A protein surface that mixes aromatic rings with charged side chains poses a double problem. A binder gains by covering the greasy parts, but any polar group it strips of water needs a new partner. The surface here belonged to the regulatory protein RecX from a Bacillota bacterium, and the binder was a nanobody with three variable loops, CDR1, CDR2 and CDR3. All structures and binding outcomes described here came from computation, not measurement.

The target sequence: MTRKQNQKNQKPNNPKERAVRLLSYRNYTSAELRERLEREDYSLDEIESAIGWLEEIGYLNDQTTAELWVDHRNRFRPTGIYGLKRELEQKGVDAEIIDAVINTPEEDYDLALKLAKTRLERLKNLPTQKQYQRTAGLLQRRGFSWDVINKVLGSLFNSSLDTDL

The starting nanobody: QVQLVESGGGSVQAGGSLRLSCAASGSNFILNEMGWYRQAPGKQRELVAAIIGLGIIEYADFVKGRFTISRDNAKNTVYLQMNSLKPEDTAVYYCKASVRYLSSGPYRYDYWGQGTQVTVSS

The two are predicted to dock like this:
């Protein structure tokens, strides 16, 4: 088969068409889509024109994409404010957007409390000190702040810590 | 606007395998989530596996490596390969797609399949 057949499988000359196809498969931040198109050897001028057009017509929106990320984390893998910020920074989301979409301290507390309670169901057979230590470690690894962690642990272990052996 | 076509359910003996398929049809949308949930009698519907926006795959804890979700990028189709099936996997399995229409701004729309029965006998 000749150049005609191979052209069916090659990237479009216009990055707008390629970008629309990529967005039909998943959401991207502007930074992620830019990086992908650069790896596919589109010129910077072409890429920035495509990004600007996609933002104008609503196909790209970093606010919406960041909100989706936070929603999915809250539903499937509760992640504290520091963790969410780091992940969104790694995706190239602007700091103003990050600050607007991350959980409030109250939401963070509620998520951490729910996660801690679920984990404690699996730790019932351990001594209270080990339950405390493992729950704290989980919350820390998920990027919850020390203020939230201490508040959650205080709520769950207060009577045990006061009187515990 | 978005229509989900499920296939692949049925009956199998414990230790067996099934492969579920779900195709999302329609145009002018961005997929936020596509995957599988299940509901056993007397229980609430629960996640099994999903491919979430930004390309993240999530599995429920009970899957423990037995199931694999995959997507055919060209067809908006997800597959759930279910191996080492157990009687407790018996449930109605629902395909879910969550989309954002390009004409509707930030609003998210969820679509569910009709469900397919999976029955695992001892």
């Amino acid at each position: 088969m000749t150049r005609k057949q191979n052209q069916k499988n090659q990237k479009p000359n216009n990055p707008k068409e390629r970008a629309v196809r990529l967005l039909s498969y998943r959401n991207y931040t502007s930074a992620e889509l830019r990086e992908r198109l650069e790896r596919e050897d589109y010129s910077l001028d072409e890429i920035e024109s495509a990004i600007g057009w996609l933002e104008e017509i609503g196909y790209l929106n970093d606010q919406t994409t960041a909100e989706l990320w936070v929603d999915h984390r809250n539903r499937f893998r509760p992640t504290g404010i520091y963790g969410l910020k780091r992940e969104l920074e790694q995706k190239g989301v602007d700091a103003e957007i990050i600050d607007a979409v991350i959980n409030t301290p109250e939401e963070d507390y509620d998520l951490a409390l729910k996660l801690a309670k679920t984990r404690l169901e699996r730790l019932k057979n351990l001594p209270t000190q080990k339950q405390y230590q493992r729950t704290a470690g989980l919350l820390q690894r998920r990027g919850f702040s020390w203020d939230v962690i201490n508040k959650v642990l205080g709520s769950l272990f207060n009577s045990s810590l006061d009187t515990d052996l | 606007q978005v229509q989900l076509v499920e296939s692949g359910g049925g009956s199998v003996q414990a230790g067996g395998s099934l492969r579920l398929s779900c195709a999302a049809s329609g145009s002018n949308f961005i997929l936020n989530e596509m995957g599988w949930y299940r509901q056993a009698p007397g229980k609430q519907r629960e996640l099994v596996a999903a491919i979430i926006g930004l390309g993240i795959i999530e599995y429920a804890d009970f899957v423990k490596g037995r199931f694999t979700i995959s997507r055919d990028n060209a067809k908006n189709t997800v597959y759930l390969q279910m191996n080492s099936l157990k009687p407790e996997d018996t449930a109605v399995y629902y395909c879910k797609a969550s989309v954002r229409y390009l004409s509707s701004g930030p609003y998210r729309y969820d679509y569910w399949g009709q469900g397919t029965q999976v029955t695992v006998s001892s």

Residues were numbered sequentially along each chain, without an antibody numbering scheme. Each mutant was made from the working design, the best one so far, and compared with it. At the outset, the nanobody could not be placed reliably on the target.

The first mutant, E58D in CDR2, was predicted to bind worse. The swap kept the negative charge on a side chain one carbon shorter. Neither version had a dependable position on RecX, so no contact could explain the difference.

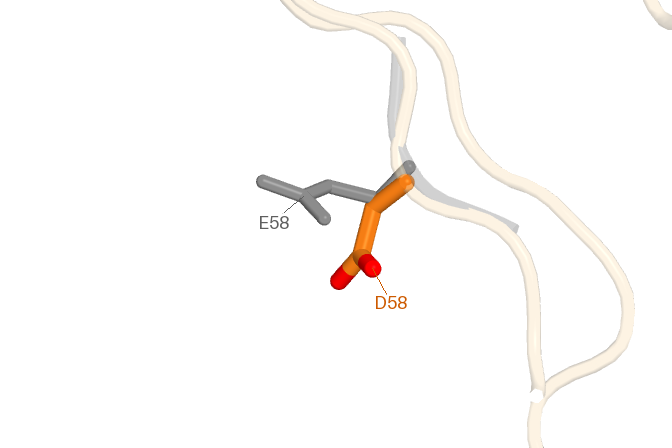
E58D, with no target residue near enough to draw; close-ups show old side chains in gray, new ones in orange and target residues in blue. The close-ups each come from a single predicted structure, whose polar contacts are dashed; a bond that most other predictions lack is treated as absent in the text.

G53L/L102T was also predicted to bind worse. It added a greasy side chain to CDR2 and put a smaller, more polar one in CDR3. The binder still found no settled position, and the starting sequence was retained.

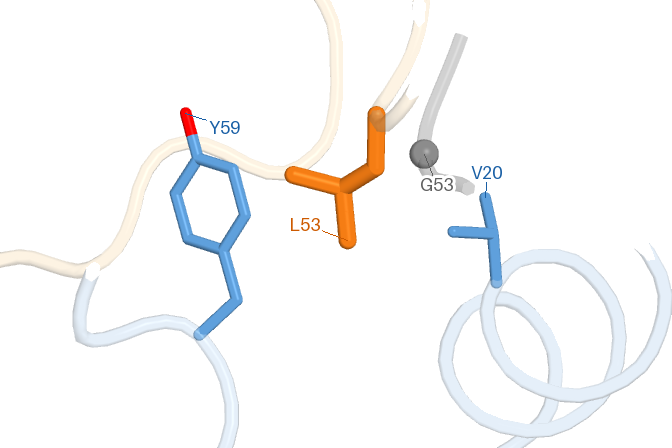
G53L near target Val20 and Tyr59, with the old binder overlaid on the new pose.

With I56Y, the nanobody was predicted to bind better. A defined complex appeared, with the new CDR2 tyrosine lying against target Trp69. Nearby, binder Leu54 met target Thr65, Trp69 and Lys91, while binder Ile52 covered target His72 and Phe76. Tyrosine offers a broad surface with a polar tip, which may have suited a tryptophan with charged neighbors. This became the working design.

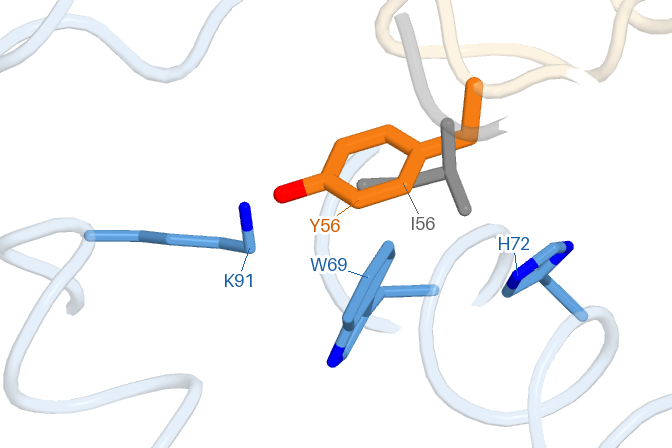
I56Y beside target Trp69, His72 and Lys91.

The mutant N32L/L54N/E58D was predicted to bind far worse. Binder Asn32 had hydrogen-bonded to target Asn27, a bond that a leucine side chain cannot make. Binder Leu54 had supplied nonpolar contact with target Trp69, and binder Glu58 had reached target His72 with a hydrogen bond. The complex was no longer well defined, and any of these changes could have been responsible.

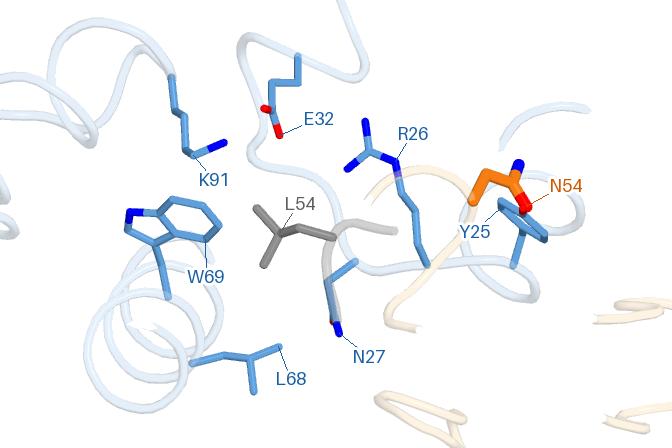
L54N overlaid on the earlier pose, near target Arg26, Asn27, Trp69 and Lys91.

For I52H/Y56L/L102N, the prediction was likewise far worse binding. The binder's Ile52 had rested on target His72 and Phe76, its Tyr56 on target Trp69, and its Leu102 on target Tyr59. Two greasy side chains became polar and a ring was removed, so weaker cover of the target's aromatics was a plausible reason that no reliable arrangement remained.

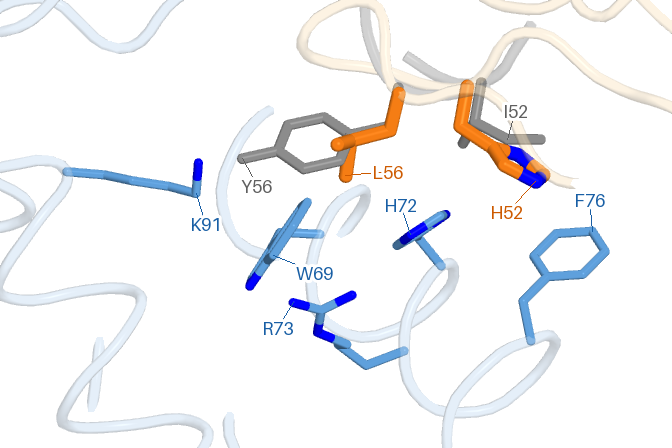
I52H and Y56L overlaid on the earlier pose, with target Trp69, His72 and Phe76.

N28D/L102P/R108W was predicted to bind better. In CDR1, Asn28 had made no lasting contact, and the aspartate only grazed target Tyr59. In CDR3, Pro102 kept the leucine's contact with target Tyr59 and added target Gly58, perhaps also stiffening the loop. Position 108 gave up a salt bridge to target Asp71 and laid a tryptophan against target Glu67 and Leu68. Exposed salt bridges often yield little because water competes for both charges, so the trade may have paid, though no swap was tested alone. All three were carried forward.

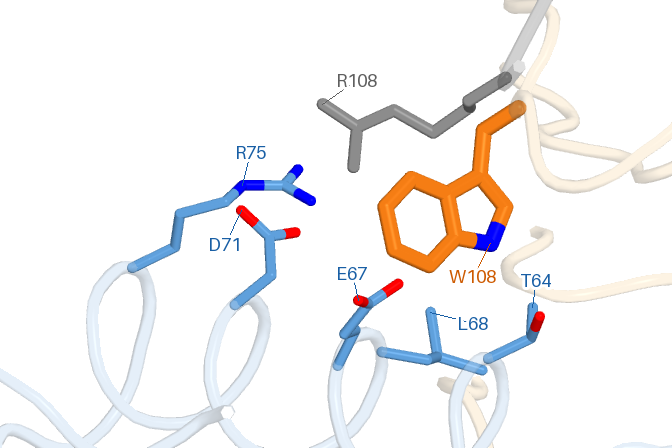
R108W among target Glu67, Leu68 and Asp71.

N32G/L54Y/W108R was predicted to bind far worse. Glycine removed the binder side chain that had bonded to target Asn27 and touched Leu68, and arginine replaced the ring beside target Glu67 and Leu68. Binder position 54, enclosed by target residues including Tyr28, Trp69 and Lys91, received a larger side chain with a hydroxyl. The placement became uncertain, but this mutant could not show whether that tyrosine was itself harmful.

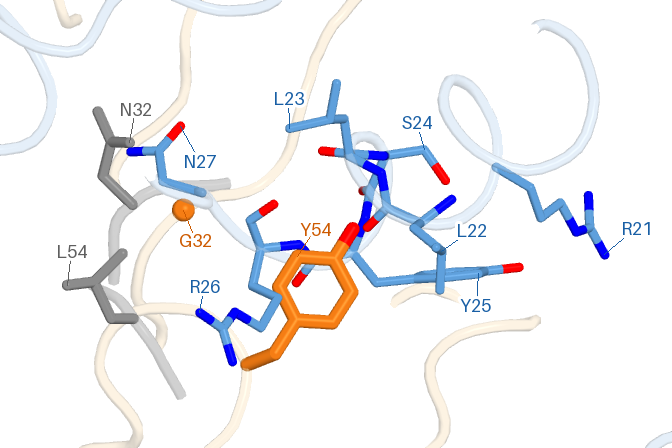
L54Y and N32G overlaid on the earlier pose, with target residues from Arg21 to Asn27.

Far worse binding was predicted for F29D/R100K/W108F too, and it lacked a credible complex. Binder Phe29 had only brushed target Ser24, whereas binder Arg100 had hydrogen-bonded to the backbone of target Gly58 and leaned on Thr64. Lysine keeps arginine's charge but not its flat array of hydrogen-bond donors, and phenylalanine covers less than tryptophan. Even conservative-looking swaps might therefore have mattered, as might the new charge in CDR1.

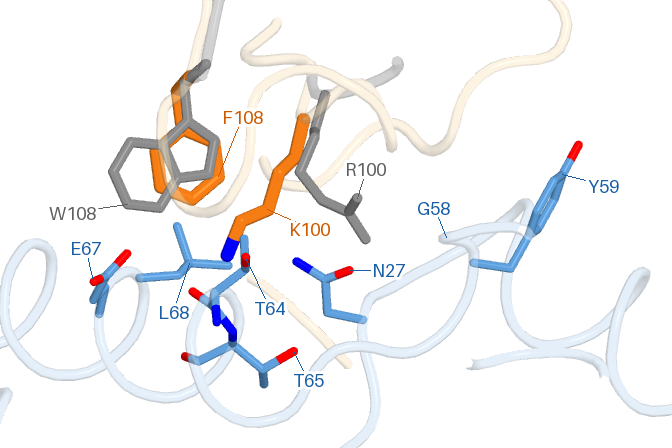
W108F and R100K overlaid on the earlier pose, near target Gly58, Thr64, Glu67 and Leu68.

The CDR2 mutant L54G/Y56F was predicted to bind far worse. Binder Leu54 had touched target Asn27, Tyr28, Thr65, Trp69 and Lys91, and glycine left nothing to fill that space. The other swap kept a ring at the position facing target Trp69 but removed its hydroxyl. Losing the leucine seemed the likelier reason the model turned unreliable, although the effects were not separated.

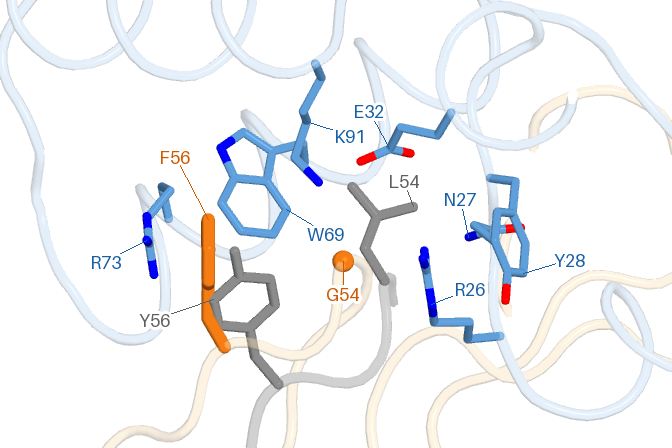
L54G and Y56F with target Asn27, Tyr28, Trp69 and Lys91.

G55N alone was predicted to bind far worse. Binder Gly55 had made only glancing contact with target Arg26, which hardly explained the loss of a defined complex. Glycine can adopt backbone angles that are costly for most residues, so the CDR2 turn may have depended on it, or there may have been no room for a side chain.

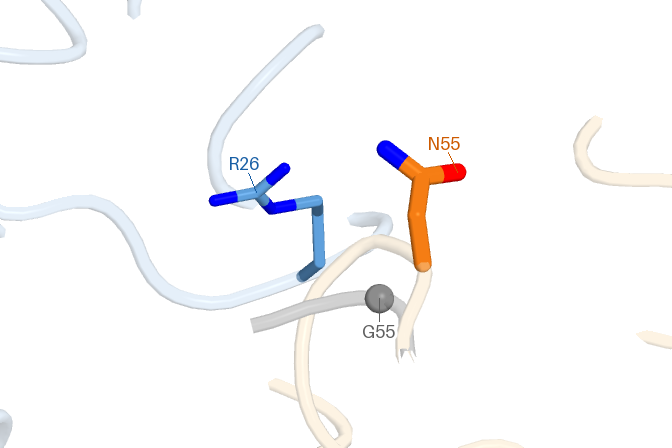
G55N overlaid on the earlier pose, beside target Arg26.

The mutant Y56E was predicted to bind better. The glutamate lay against target Trp69 as the tyrosine had, so a ring was not required there. Elsewhere, binder Leu54 lost contact with target Asn27. These contacts did not explain the gain. A polar tip, shared by tyrosine and glutamate, might have suited this spot, and the negative charge might have complemented nearby target Lys91, although no salt bridge appeared. Glu56 entered the working design.

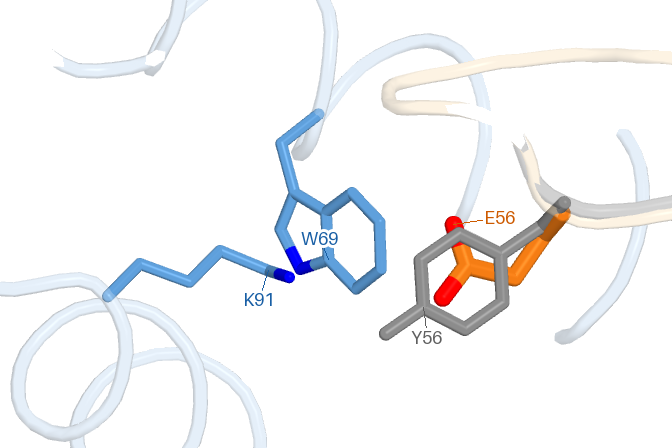
Y56E next to target Trp69 and Lys91.

P102W was predicted to bind far worse. The proline had sat against target Gly58 and Tyr59; the tryptophan kept Tyr59 but met target Leu23 and Ser24 in place of Gly58. Binder Ile30 lost target Tyr59, the backbone hydrogen bond of binder Gly53 moved from target His72 to Asn27, and binder Glu58 gained a salt bridge to target Arg73. The bulky ring appeared to have shifted the whole binder, and the new contacts did not compensate.

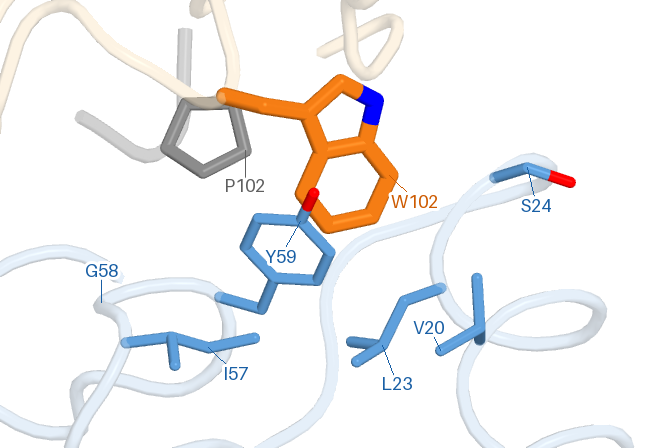
P102W with target Leu23, Ser24, Gly58 and Tyr59.

For L54T/P102V, binding was predicted to be far worse, with no trustworthy placement. Binder Leu54 had reached target Thr65, Trp69 and Lys91 while making a backbone hydrogen bond with target Arg26. Threonine is shorter and more polar, so it probably filled that space poorly. Valine also removed the backbone constraint of the proline that had faced target Gly58 and Tyr59.

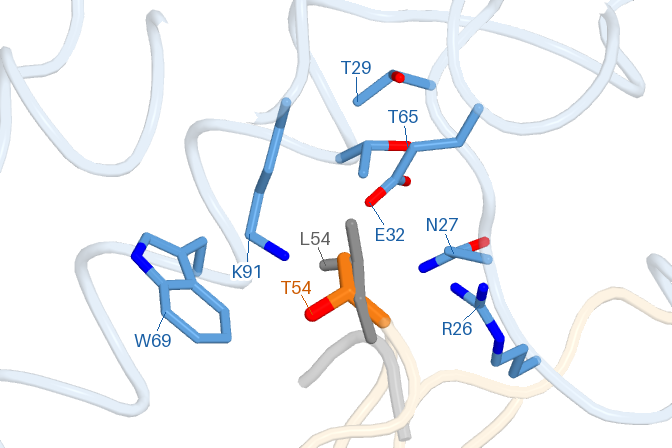
L54T among target Arg26, Thr65, Trp69 and Lys91.

D28S/L54V/G55A was predicted to bind far worse as well. Binder Asp28 and Gly55 had only skimmed target Tyr59 and Arg26, respectively. Valine kept binder position 54 greasy but shortened its reach toward target Trp69, and alanine replaced a glycine already found to be sensitive. Either CDR2 swap could have accounted for the unresolved complex.

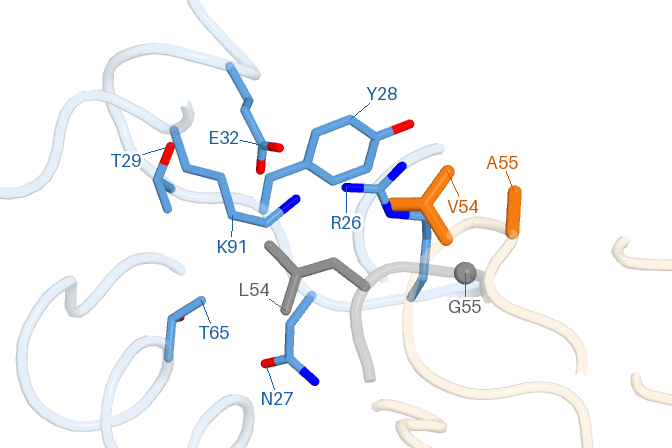
L54V and G55A overlaid on the earlier pose, near target Arg26, Thr65 and Lys91.

L54G/P102S gave a prediction of far worse binding. It removed the leucine next to target Thr65, Trp69 and Lys91, and the proline next to target Gly58 and Tyr59. Both loops probably became more flexible while offering less nonpolar surface, and the binder could not be positioned with confidence.

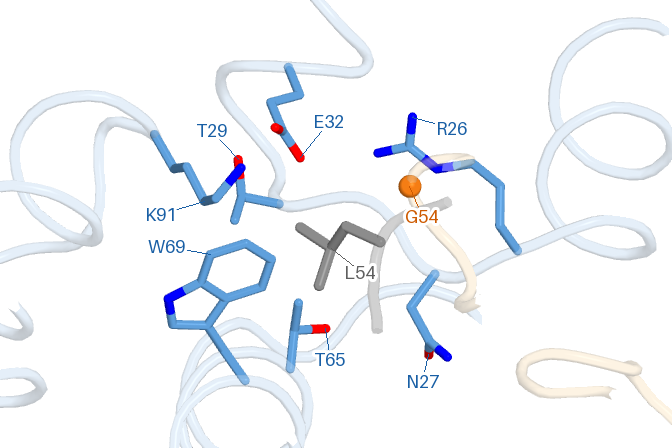
L54G with target Arg26, Thr65, Trp69 and Lys91.

The single CDR1 swap E33Q was predicted to bind far worse. Binder Glu33 had formed a salt bridge with target Arg75. Glutamine has nearly the same shape but no charge, so the loss of a reliable complex suggested that the charge mattered.

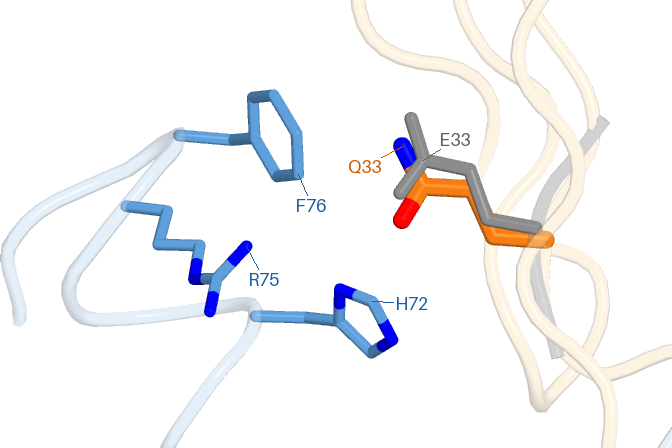
E33Q near target His72, Arg75 and Phe76.

E33D was also predicted to bind far worse, again without a settled complex. Aspartate kept the charge that had paired with target Arg75 but held it one carbon closer to the backbone. Together, these two mutants implied that the salt bridge needed both charge and reach.

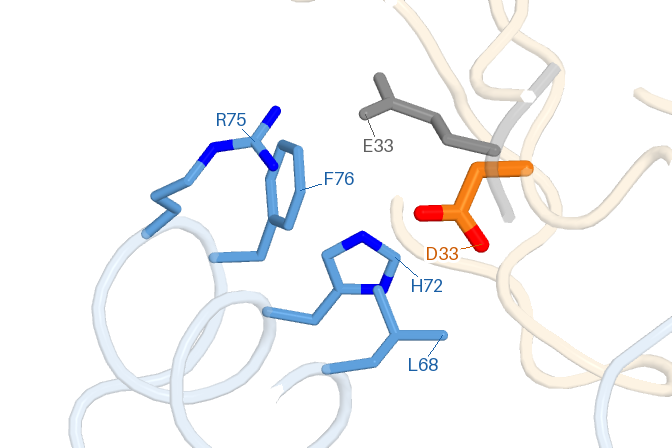
E33D overlaid on the earlier pose, near target His72, Arg75 and Phe76.

G53A/L54F was predicted to bind better. Binder Ala53 kept the glycine's backbone hydrogen bond to target His72 and added contact with target Leu68, Trp69 and His72. Binder Phe54 no longer made the backbone bond to target Arg26, but it retained target Thr65, Trp69 and Lys91 and spread across Arg26, Asn27, Tyr28, Thr29 and Glu32. Binder Glu58 gained a salt bridge to target Arg73, while binder Arg100 lost a hydrogen bond to target Asn27. Fuller filling of the space around target Trp69 was the likely benefit, though neither swap could be credited alone. Both were kept.

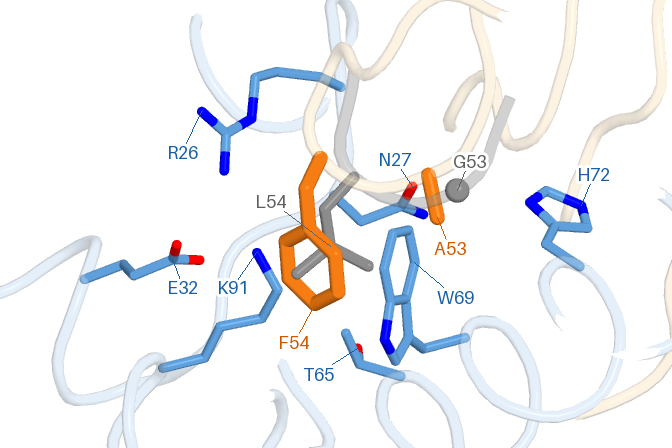
L54F and G53A with target Arg26, Asn27, Thr65, Trp69, His72 and Lys91.

That mutant was the best design overall. It carried N28D/G53A/L54F/I56E/L102P/R108W, had a confidently modelled interface and was predicted to bind far better than the starting nanobody.

The final sequence: QVQLVESGGGSVQAGGSLRLSCAASGSDFILNEMGWYRQAPGKQRELVAAIIAFGEIEYADFVKGRFTISRDNAKNTVYLQMNSLKPEDTAVYYCKASVRYPSSGPYWYDYWGQGTQVTVSS

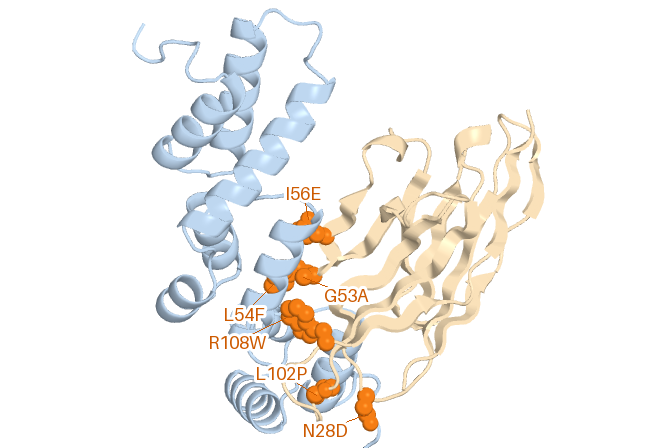
The final complex, with the target in pale blue, the binder in pale orange and side chains that differ from the start as orange spheres.

Taken together, the predictions favored a CDR2 fitted closely around target Trp69: a small alanine at binder position 53, a large nonpolar side chain at 54, glycine at 55 and a polar-tipped residue, preferably glutamate, at 56. Binder Ile52 and framework Leu47 supplied nonpolar cover for target Phe76. In CDR3, the favored combination was Arg100 bonding to the backbone of target Gly58 and Tyr59, a compact Pro102 against those same residues, and a broad Trp108 over target Glu67, Leu68 and Asp71.

Among polar contacts, the clearest predicted preference was for a full-length glutamate at binder position 33, facing target Arg75. Binder Asn32 paired with target Asn27, Glu58 with target Arg73 and framework Asp61 with target Arg122, although their individual contributions to this interface were not isolated. Binder Lys96 remained close to the like charge of target Arg75, an untested possible weakness.

The predictions argued against neutralizing or shortening binder Glu33, replacing Gly55 and putting a bulky ring at 102. They also disfavored small or polar residues at binder position 54, though that evidence came only from mutants carrying other swaps.